The starting design was a 121-residue nanobody (VHH) modelled against phosphate import ATP-binding protein PstB 1. All structures and binding effects described here were predicted by computation, and none is an experimental finding.

Target sequence: MAKRLDLTDVNIYYGSFHAVADVSLAILPRSVTAFIGPSGCGKTTVLRTLNRMHEVIPGARVEGAVLLDDQDIYAPGIDPVGVRRAIGMVFQRPNPFPAMSIRNNVVAGLKLQGVRNRKVLDDTAESSLRGANLWDEVKDRLDKPGGGLSGGQQQRLCIARAIAVQPDVLLMDEPCSSLDPISTMAIEDLISELKQQYTIVIVTHNMQQAARVSDQTAFFNLEAVGKPGRLVEIASTEKIFSNPNQKATEDYISGRFG

Starting binder sequence: QVQLVESGGGMVQPGGSLRLSCAASGFTLEYYWMSWVRRAPGKGPEWVSVISHLLGKTSYADSVEGRFTISRDNAKNTLYLQMNSLKPEDTALYYCARVHFGFRLSSIDYWGQGTQVTVSS

The predicted pose of the binder on its target:
Amino acid sequence: MAKRLDLTDVNIYYGSFHAVADVSLAILPRSVTAFIGPSGCGKTTVLRTLNRMHEVIPGARVEGAVLLDDQDIYAPGIDPVGVRRAIGMVFQRPNPFPAMSIRNNVVAGLKLQGVRNRKVLDDTAESSLRGANLWDEVKDRLDKPGGGLSGGQQQRLCIARAIAVQPDVLLMDEPCSSLDPISTMAIEDLISELKQQYTIVIVTHNMQQAARVSDQTAFFNLEAVGKPGRLVEIASTEKIFSNPNQKATEDYISGRFG
Amino acid sequence: QVQLVESGGGMVQPGGSLRLSCAASGFTLEYYWMSWVRRAPGKGPEWVSVISHLLGKTSYADSVEGRFTISRDNAKNTLYLQMNSLKPEDTALYYCARVHFGFRLSSIDYWGQGTQVTVSS
């Protein structure tokens, strides 16, 4: 668990459109790395290439290398389903299966893989819900629909579902943007706990959130509309928010280019 | 009833190796997160290593990574800790623990009695 990601000269295309150019960075295990930058800078595009989710878009392709520890996730013969199991995703909007029970939401991935042993499924559901800090809130209603939960509980249910298949990396695409402040604090606390078992990458427009939860911050920027997004710099979060090396980063942090 | 029995501790020189064992009974070890936890003289408990249920994914405290290896034998229902390149600061009482999730000390529901490891010149 908690594996390293290494990007080397990554370029991302949608058909003829060069969306992201020449990204090289390391994402450290047992840490939270934040991707920040203005709309269109490529931060979400880069995030989605880390588990090959971009491949759902026709014409999408990646050049360069993306290593999960020592394994290129784009090597010939690599199964994308296996990559997405190892590198999980939590989306901006909570997406539980609303008619499905809380229990079955959590173990849906295991059932699809053919796991049928009821003891195994029940133990995994409890472990995953405890790991998402949701167990005590739902332990007496595991057979109730997941759609009946609050938005914050639904997002923690989605996190429980993501960790149930025991990934090495968790990708989080604006996980709190639709949540109230109390629910946001709960997810941020959970992220801080989960980084002990997982490598976490978070995309966020909320710079205060990036400052609170991340260990490293990568700033992506776009020189002009129609040009590819690029990585401007990556450093410790403390460095990025106090004394960044690049003028563009300083301007973004101060709110000058919002 | 759930029991965890550690063995394999002892005295060893710095740079030496030991292998700890933990015999589990009363439950199927494969279905639980399992951990090694140590307590040095005068200190509180410190997690050392964890192995996940089913898939057997592992994680280590920074102080032992690269030197220690957690493993299990599901057929024998036994957990292991291979300790190499031992240092005096590894001196502690080592416990096998069953865990609800991860390496959260608050998630431990059963402890063994511990086995003493002493690293001294």

Residues are numbered sequentially along each chain, not by an antibody scheme, and all mutations are in the binder.

The binder sat across several target helices and loops. Its CDR1 met target M1, V120 and S127, while CDR2 gathered around target Q166 and formed a salt bridge from K57 to target D168. CDR3 reached from target S127 to Y198, and framework residues Y60 and D62 held target R30.

## Design 1: W33P and H53N

W33 in CDR1 had rested on target M1 and hydrogen-bonded to target S127. H53 in CDR2 had touched target T124 and bonded to target Q166. The two mutations probably left the binder holding the target far less tightly, according to the prediction. No reliable pose emerged. Proline lacks tryptophan's ring and constrains the backbone, but its effect could not be separated from that of H53N.

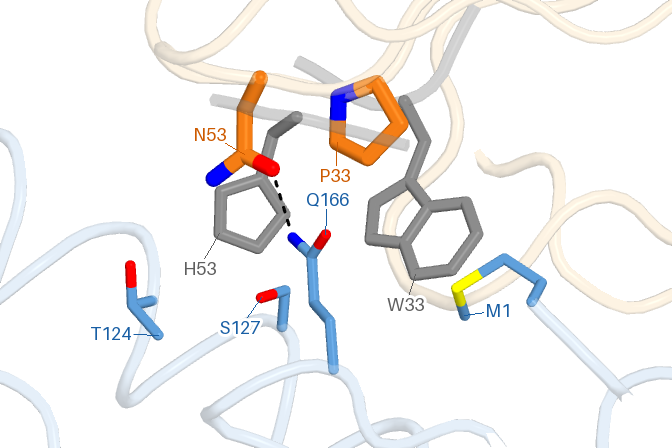
W33P and H53N with target M1, T124, S127 and Q166, with old side chains in gray, new ones in orange and target residues in blue. Here and below, any dashes link polar atoms that lie close in one sampled model; the discussion ignores those that don't recur across predictions.

## Design 2: T58D and F101M

T58 in CDR2 had only grazed target M1, whereas F101 in CDR3 had nestled among target G131, I163, L194 and Y198. Placed in the running best, the pair shifted predicted binding very unfavorably. The binder could not be placed with confidence. Flexible methionine may have filled that hydrophobic patch less well than a ring, though the new charge at 58 may also have mattered.

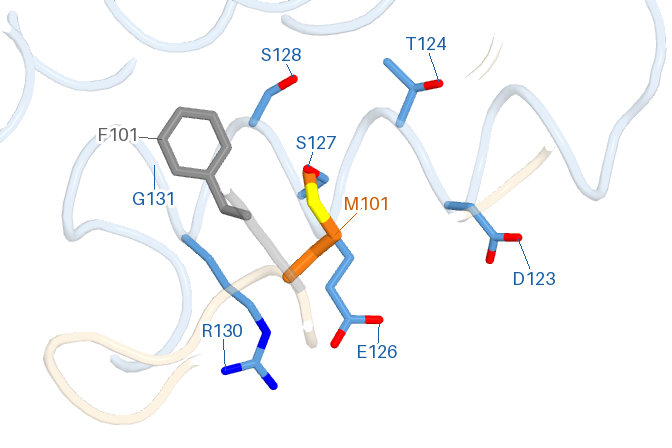
F101M, laid onto the earlier design's pose, with target residues including S127, R130 and G131.

## Design 3: F103G

F103 in CDR3 had lain against target Q196 and Q197. After F103G, the binder was predicted to bind tighter. The glycine backbone hydrogen-bonded to target Q197, and binder E65 gained a salt bridge to target R30. These polar glutamines seemed better served by an accessible backbone than by a bulky ring. F103G was carried forward.

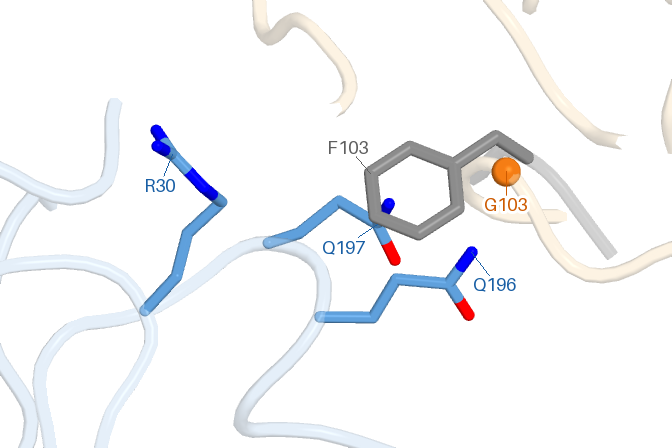
F103G with target R30, Q196 and Q197.

## Design 4: D109A

D109 in CDR3 had made no lasting contact with the target. The modelled interface for D109A was likely worse than that of the running best. Alanine made no lasting contact either, so the contacts did not explain the loss.

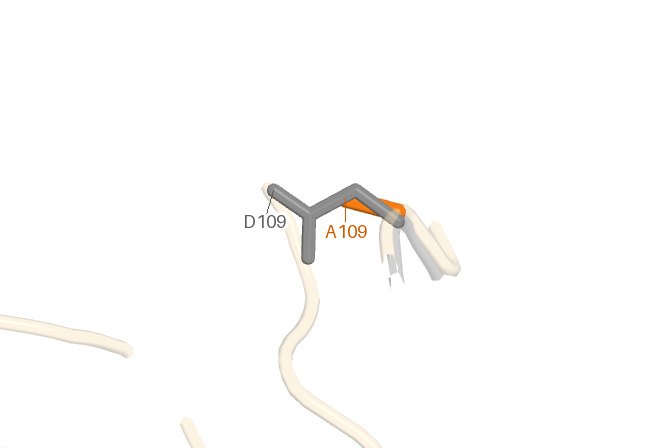
D109A, with no target residue near enough to draw.

## Design 5: V99S

V99, also in CDR3, had no steady partner on the target. Binding was computed for V99S, and the mutation helped. Serine had no steady partner either, but F101 gained contact with target S127, while R104 lost its contacts with target G131 and N133. The loop may have settled differently, although this exchange did not clearly explain the gain. V99S joined F103G in the running best.

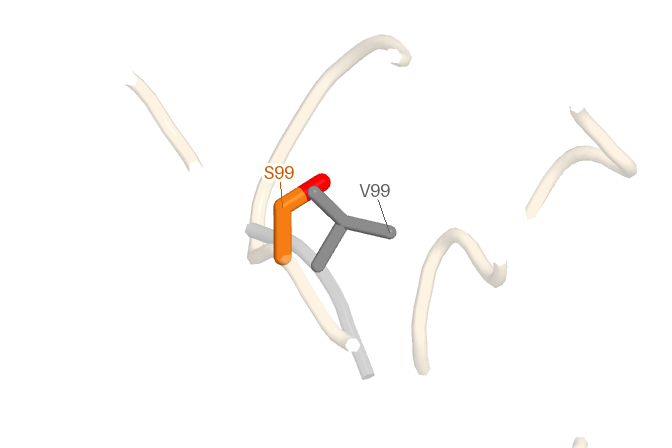
V99S, with no target residue near enough to draw.

## Design 6: H100Y

H100 in CDR3 had leaned on target R130 and bonded through its backbone to target S127. What H100Y produced was weaker predicted binding. Tyrosine kept both interactions, but neighboring F101 lost its contact with target S127. The larger ring may have nudged the loop out of position.

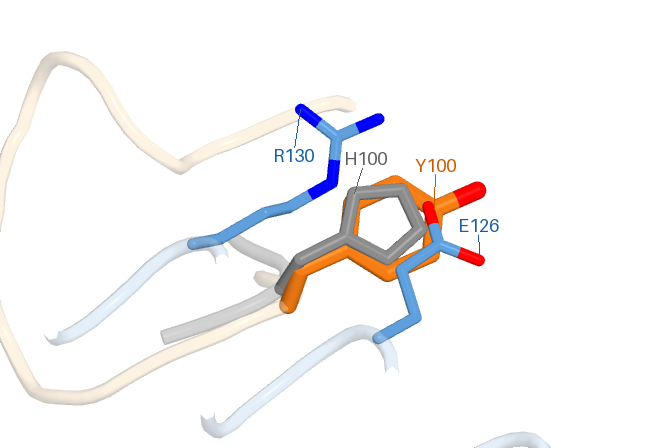
H100Y with target E126 and R130.

## Design 7: S59E

S59 in CDR2 had lightly brushed target M1, R30 and Q196. In the model, S59E probably left the binder far more loosely bound. No dependable pose was found. Although target R30 offered an opposite charge nearby, the site may have had too little room for anything larger than serine.

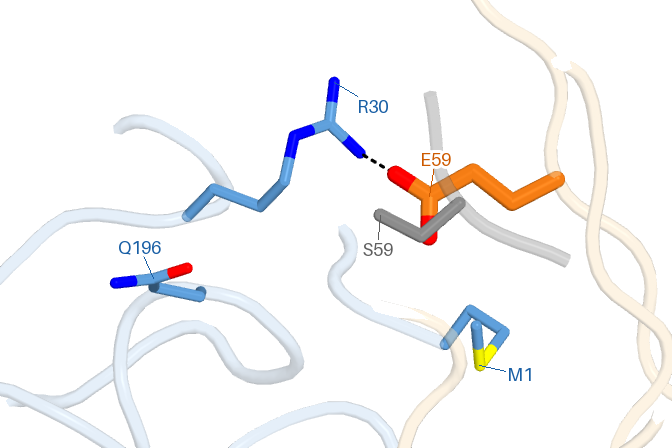
S59E with target M1, R30 and Q196.

## Design 8: T28E and R104N

T28 in CDR1 had made no steady target contact, and R104 in CDR3 had formed a salt bridge with target E193. Placed in the running best, these mutations shifted predicted binding favorably. E28 formed a salt bridge with target K119. N104 hydrogen-bonded to the backbone of target E193 and to target Q197, and lay against target Q196. Binder V50 also gained contact with target M1.

The new charge pair and the fit of a short amide among polar groups could each have helped, but neither mutation was tested alone. Both were carried forward.

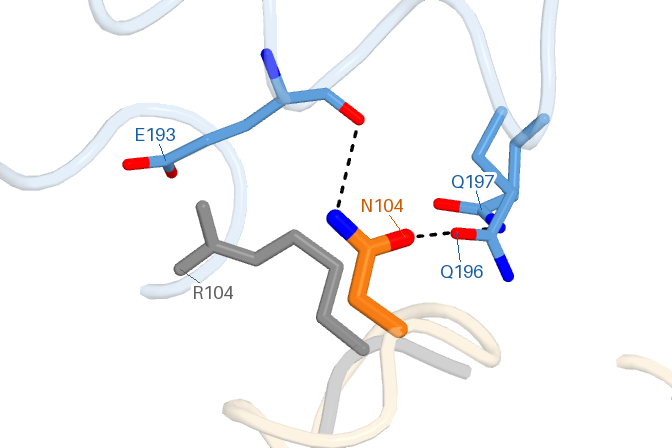
R104N with target E193, Q196 and Q197.

## Design 9: L55F and N104Q

L55 in CDR2 had rested on target Q166, and N104 had engaged target E193, Q196 and Q197. After both mutations, the binder was expected to bind more loosely. F55 added contacts with target L110 and V165, but Q104 lost the bond to the backbone of target E193. The links from E28 to target K119 and from V50 to target M1 also disappeared. The added hydrophobic contact apparently did not repay these losses, though the blame could not be assigned to one mutation.

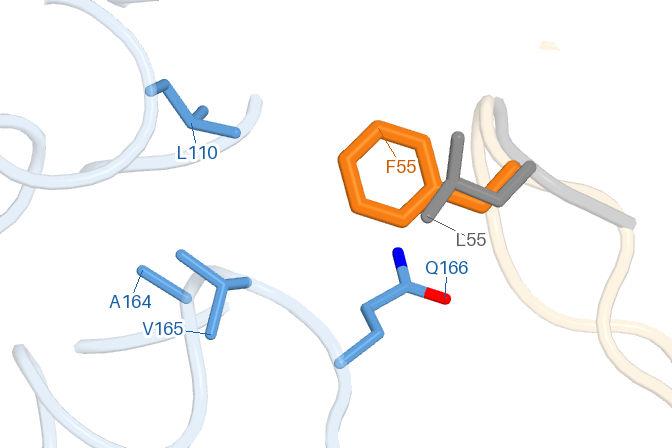
L55F with target L110, A164, V165 and Q166.

## Design 10: W33I

W33 by now touched target M1 and Q197 and still hydrogen-bonded to target S127. The predicted interface for W33I was likely far worse than that of the running best. The binder's position became uncertain. Isoleucine, like proline earlier, offers neither a broad ring nor a side-chain hydrogen-bond donor, which suggested that hydrophobicity alone was insufficient here.

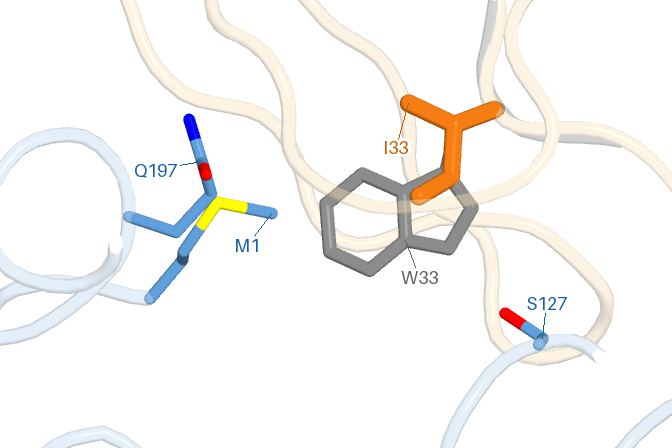
W33I, laid onto the earlier design's pose, with target M1, S127 and Q197.

## Design 11: E28D and S52N

E28 had paired with target K119, and S52 in CDR2 had hydrogen-bonded to target Q166. Binding was modelled for the double mutation, which hurt it badly. No trustworthy pose remained. Aspartate may have fallen short of the lysine, or asparagine may have crowded target Q166.

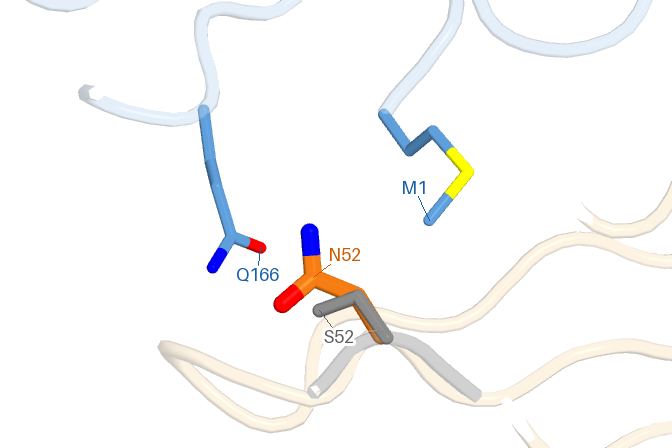
S52N, laid onto the earlier design's pose, with target M1 and Q166.

## Design 12: H53Q and F101P

H53 had hydrogen-bonded to target D123 and Q166, while F101 had contacted target S127, G131, I163, L194 and Y198. What this pair produced was much weaker computed binding.

Q53 kept the backbone bond to target Q166, but its side chain switched to target T124. P101 no longer reached target L194 or Y198. Binder Y32, W33 and W47 found new contacts, yet E28 lost its salt bridge and W33 lost target S127 and Q197. A partly vacated hydrophobic patch and rearranged hydrogen bonds were both plausible causes.

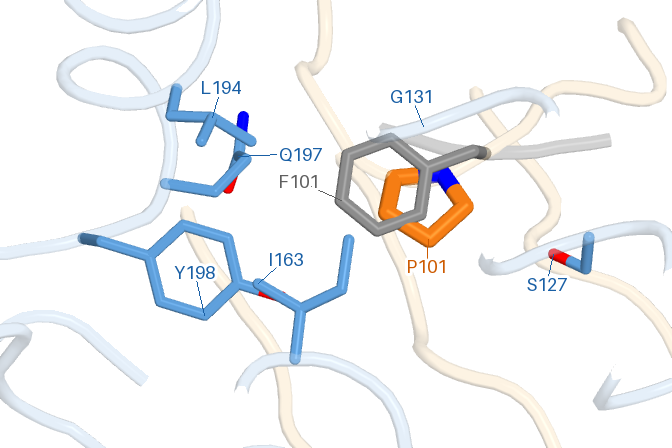
F101P with target S127, G131, I163, L194, Q197 and Y198.

## Design 13: S52F and L55I

S52 and L55 had both met target Q166, the first by a hydrogen bond and the second by close packing. Replacing them probably left the binder far less tightly bound in the model. No pose could be assigned confidently. Phenylalanine, like asparagine before it, put a larger group in place of a small hydroxyl. Crowding at 52 would fit both results, although each design carried a second mutation.

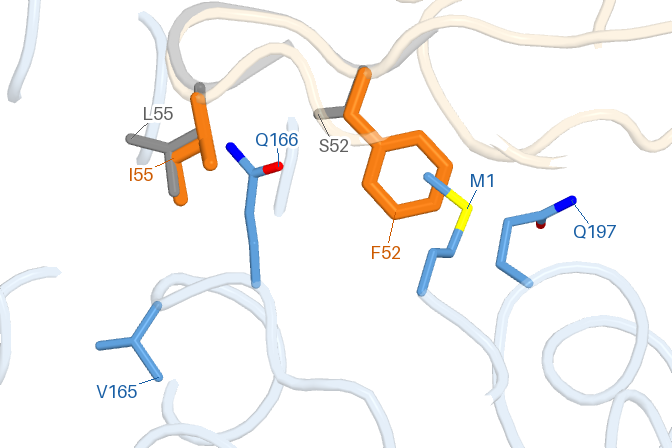
S52F and L55I, laid onto the earlier design's pose, with target M1, V165, Q166 and Q197.

## Design 14: H53D

H53 had bridged target D123 and Q166 with hydrogen bonds. Placed in the running best, H53D shifted predicted binding unfavorably. Aspartate kept the bonds to target Q166 but brought a negative charge close to target D123. W33 also lost its bond to target S127, and V50 its contact with target M1. Losing histidine's bond to target D123 likely contributed, with repulsion adding to the cost.

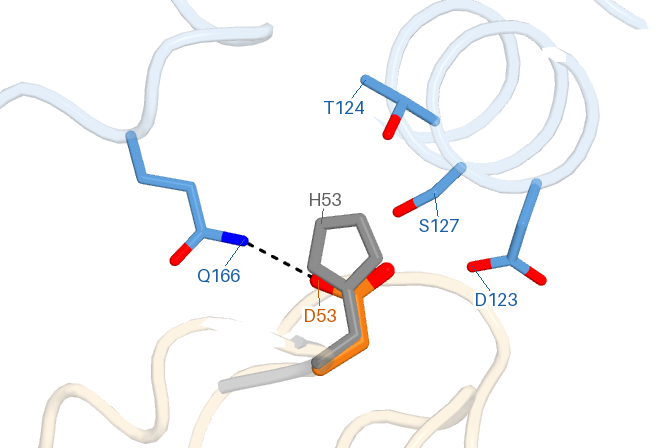
H53D with target D123, T124, S127 and Q166.

## Design 15: G103F

This mutation restored the starting residue at 103, where the glycine backbone now bonded to target Q196. After G103F, the binder was predicted to bind far more loosely. The ring again lay on target Q196 and Q197, but N104 lost its hydrogen bonds to target E193 and Q197, and K57 lost contact with target M1. Consistent with design 3, bulk here appeared to keep the loop from bonding closely to the helix.

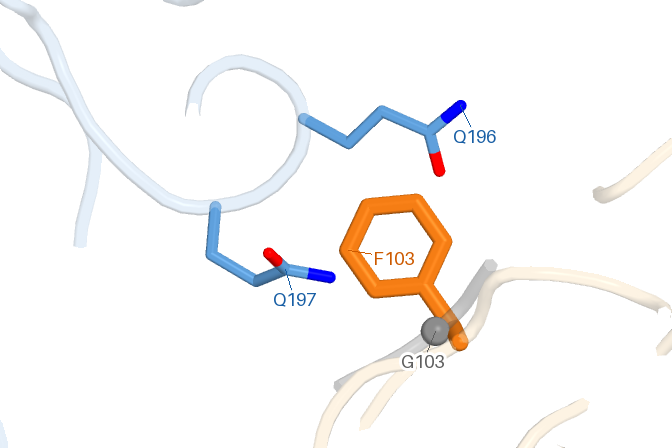
G103F with target Q196 and Q197.

## Design 16: Y31E and S59T

Y31 in CDR1 had covered target K119, V120 and D123, and S59 now sat against target M1. The computed interface for this pair was likely much worse than that of the running best. The model gave no convincing placement. Glutamate removed an aromatic surface and may have been repelled by target D123, while threonine's extra methyl may have crowded position 59.

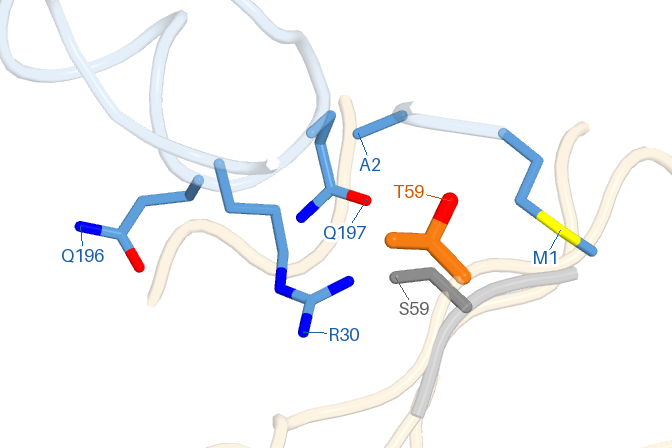
S59T with target M1, A2, R30, Q196 and Q197.

## Design 17: H53G and S59D

H53 had bonded to target D123 and Q166, and S59 had touched target M1. Binding was computed for the two mutations, which together hurt it severely. The pose was again unresolved. Glycine cannot supply histidine's side-chain bonds, and aspartate is larger than serine as well as charged, so either change could have been responsible.

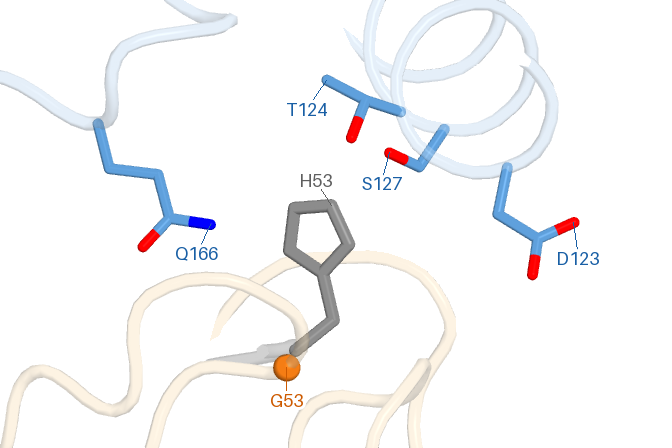
H53G with target D123, T124, S127 and Q166.

## Final design and target preferences

The overall best was design 8, carrying T28E, V99S, F103G and R104N. It was predicted to bind far better than the starting design, and its interface was modelled with confidence.

Final binder sequence: QVQLVESGGGMVQPGGSLRLSCAASGFELEYYWMSWVRRAPGKGPEWVSVISHLLGKTSYADSVEGRFTISRDNAKNTLYLQMNSLKPEDTALYYCARSHFGGNLSSIDYWGQGTQVTVSS

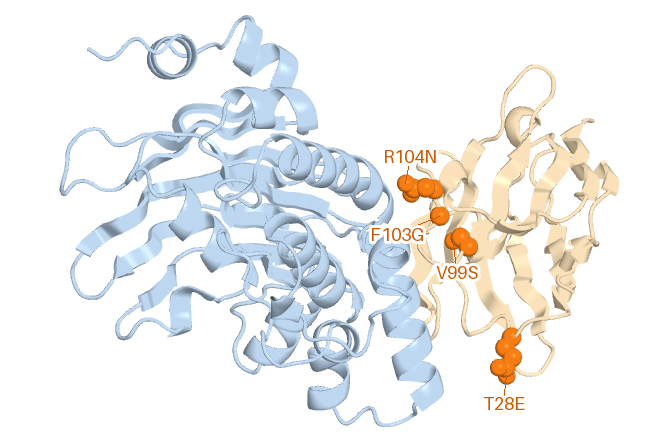
The whole final complex, with the target in pale blue, the binder in pale orange and side chains that differ from the start as orange spheres.

The predictions favored aromatic anchors on the binder: W33 against target M1, S127 and Q197, F101 in the patch of target I163, L194 and Y198, and Y31 over target V120. Around target Q166 they favored a small hydroxyl at binder position 52 and a histidine at 53 that also reached target D123. The evidence for positions 31, 52 and 101 came only from paired mutations.

Beside target E193, Q196 and Q197, the predictions favored compact hydrogen-bonding partners, namely glycine at 103 and asparagine at 104. The latter was favored jointly with glutamate at 28, which reached target K119. Binder S99 and D109 were preferred despite having no steady target contact.

The changes to avoid, on these predictions, were removing the aromatic anchors, adding bulk at binder positions 59, 100 or 103, and placing an acid beside target D123.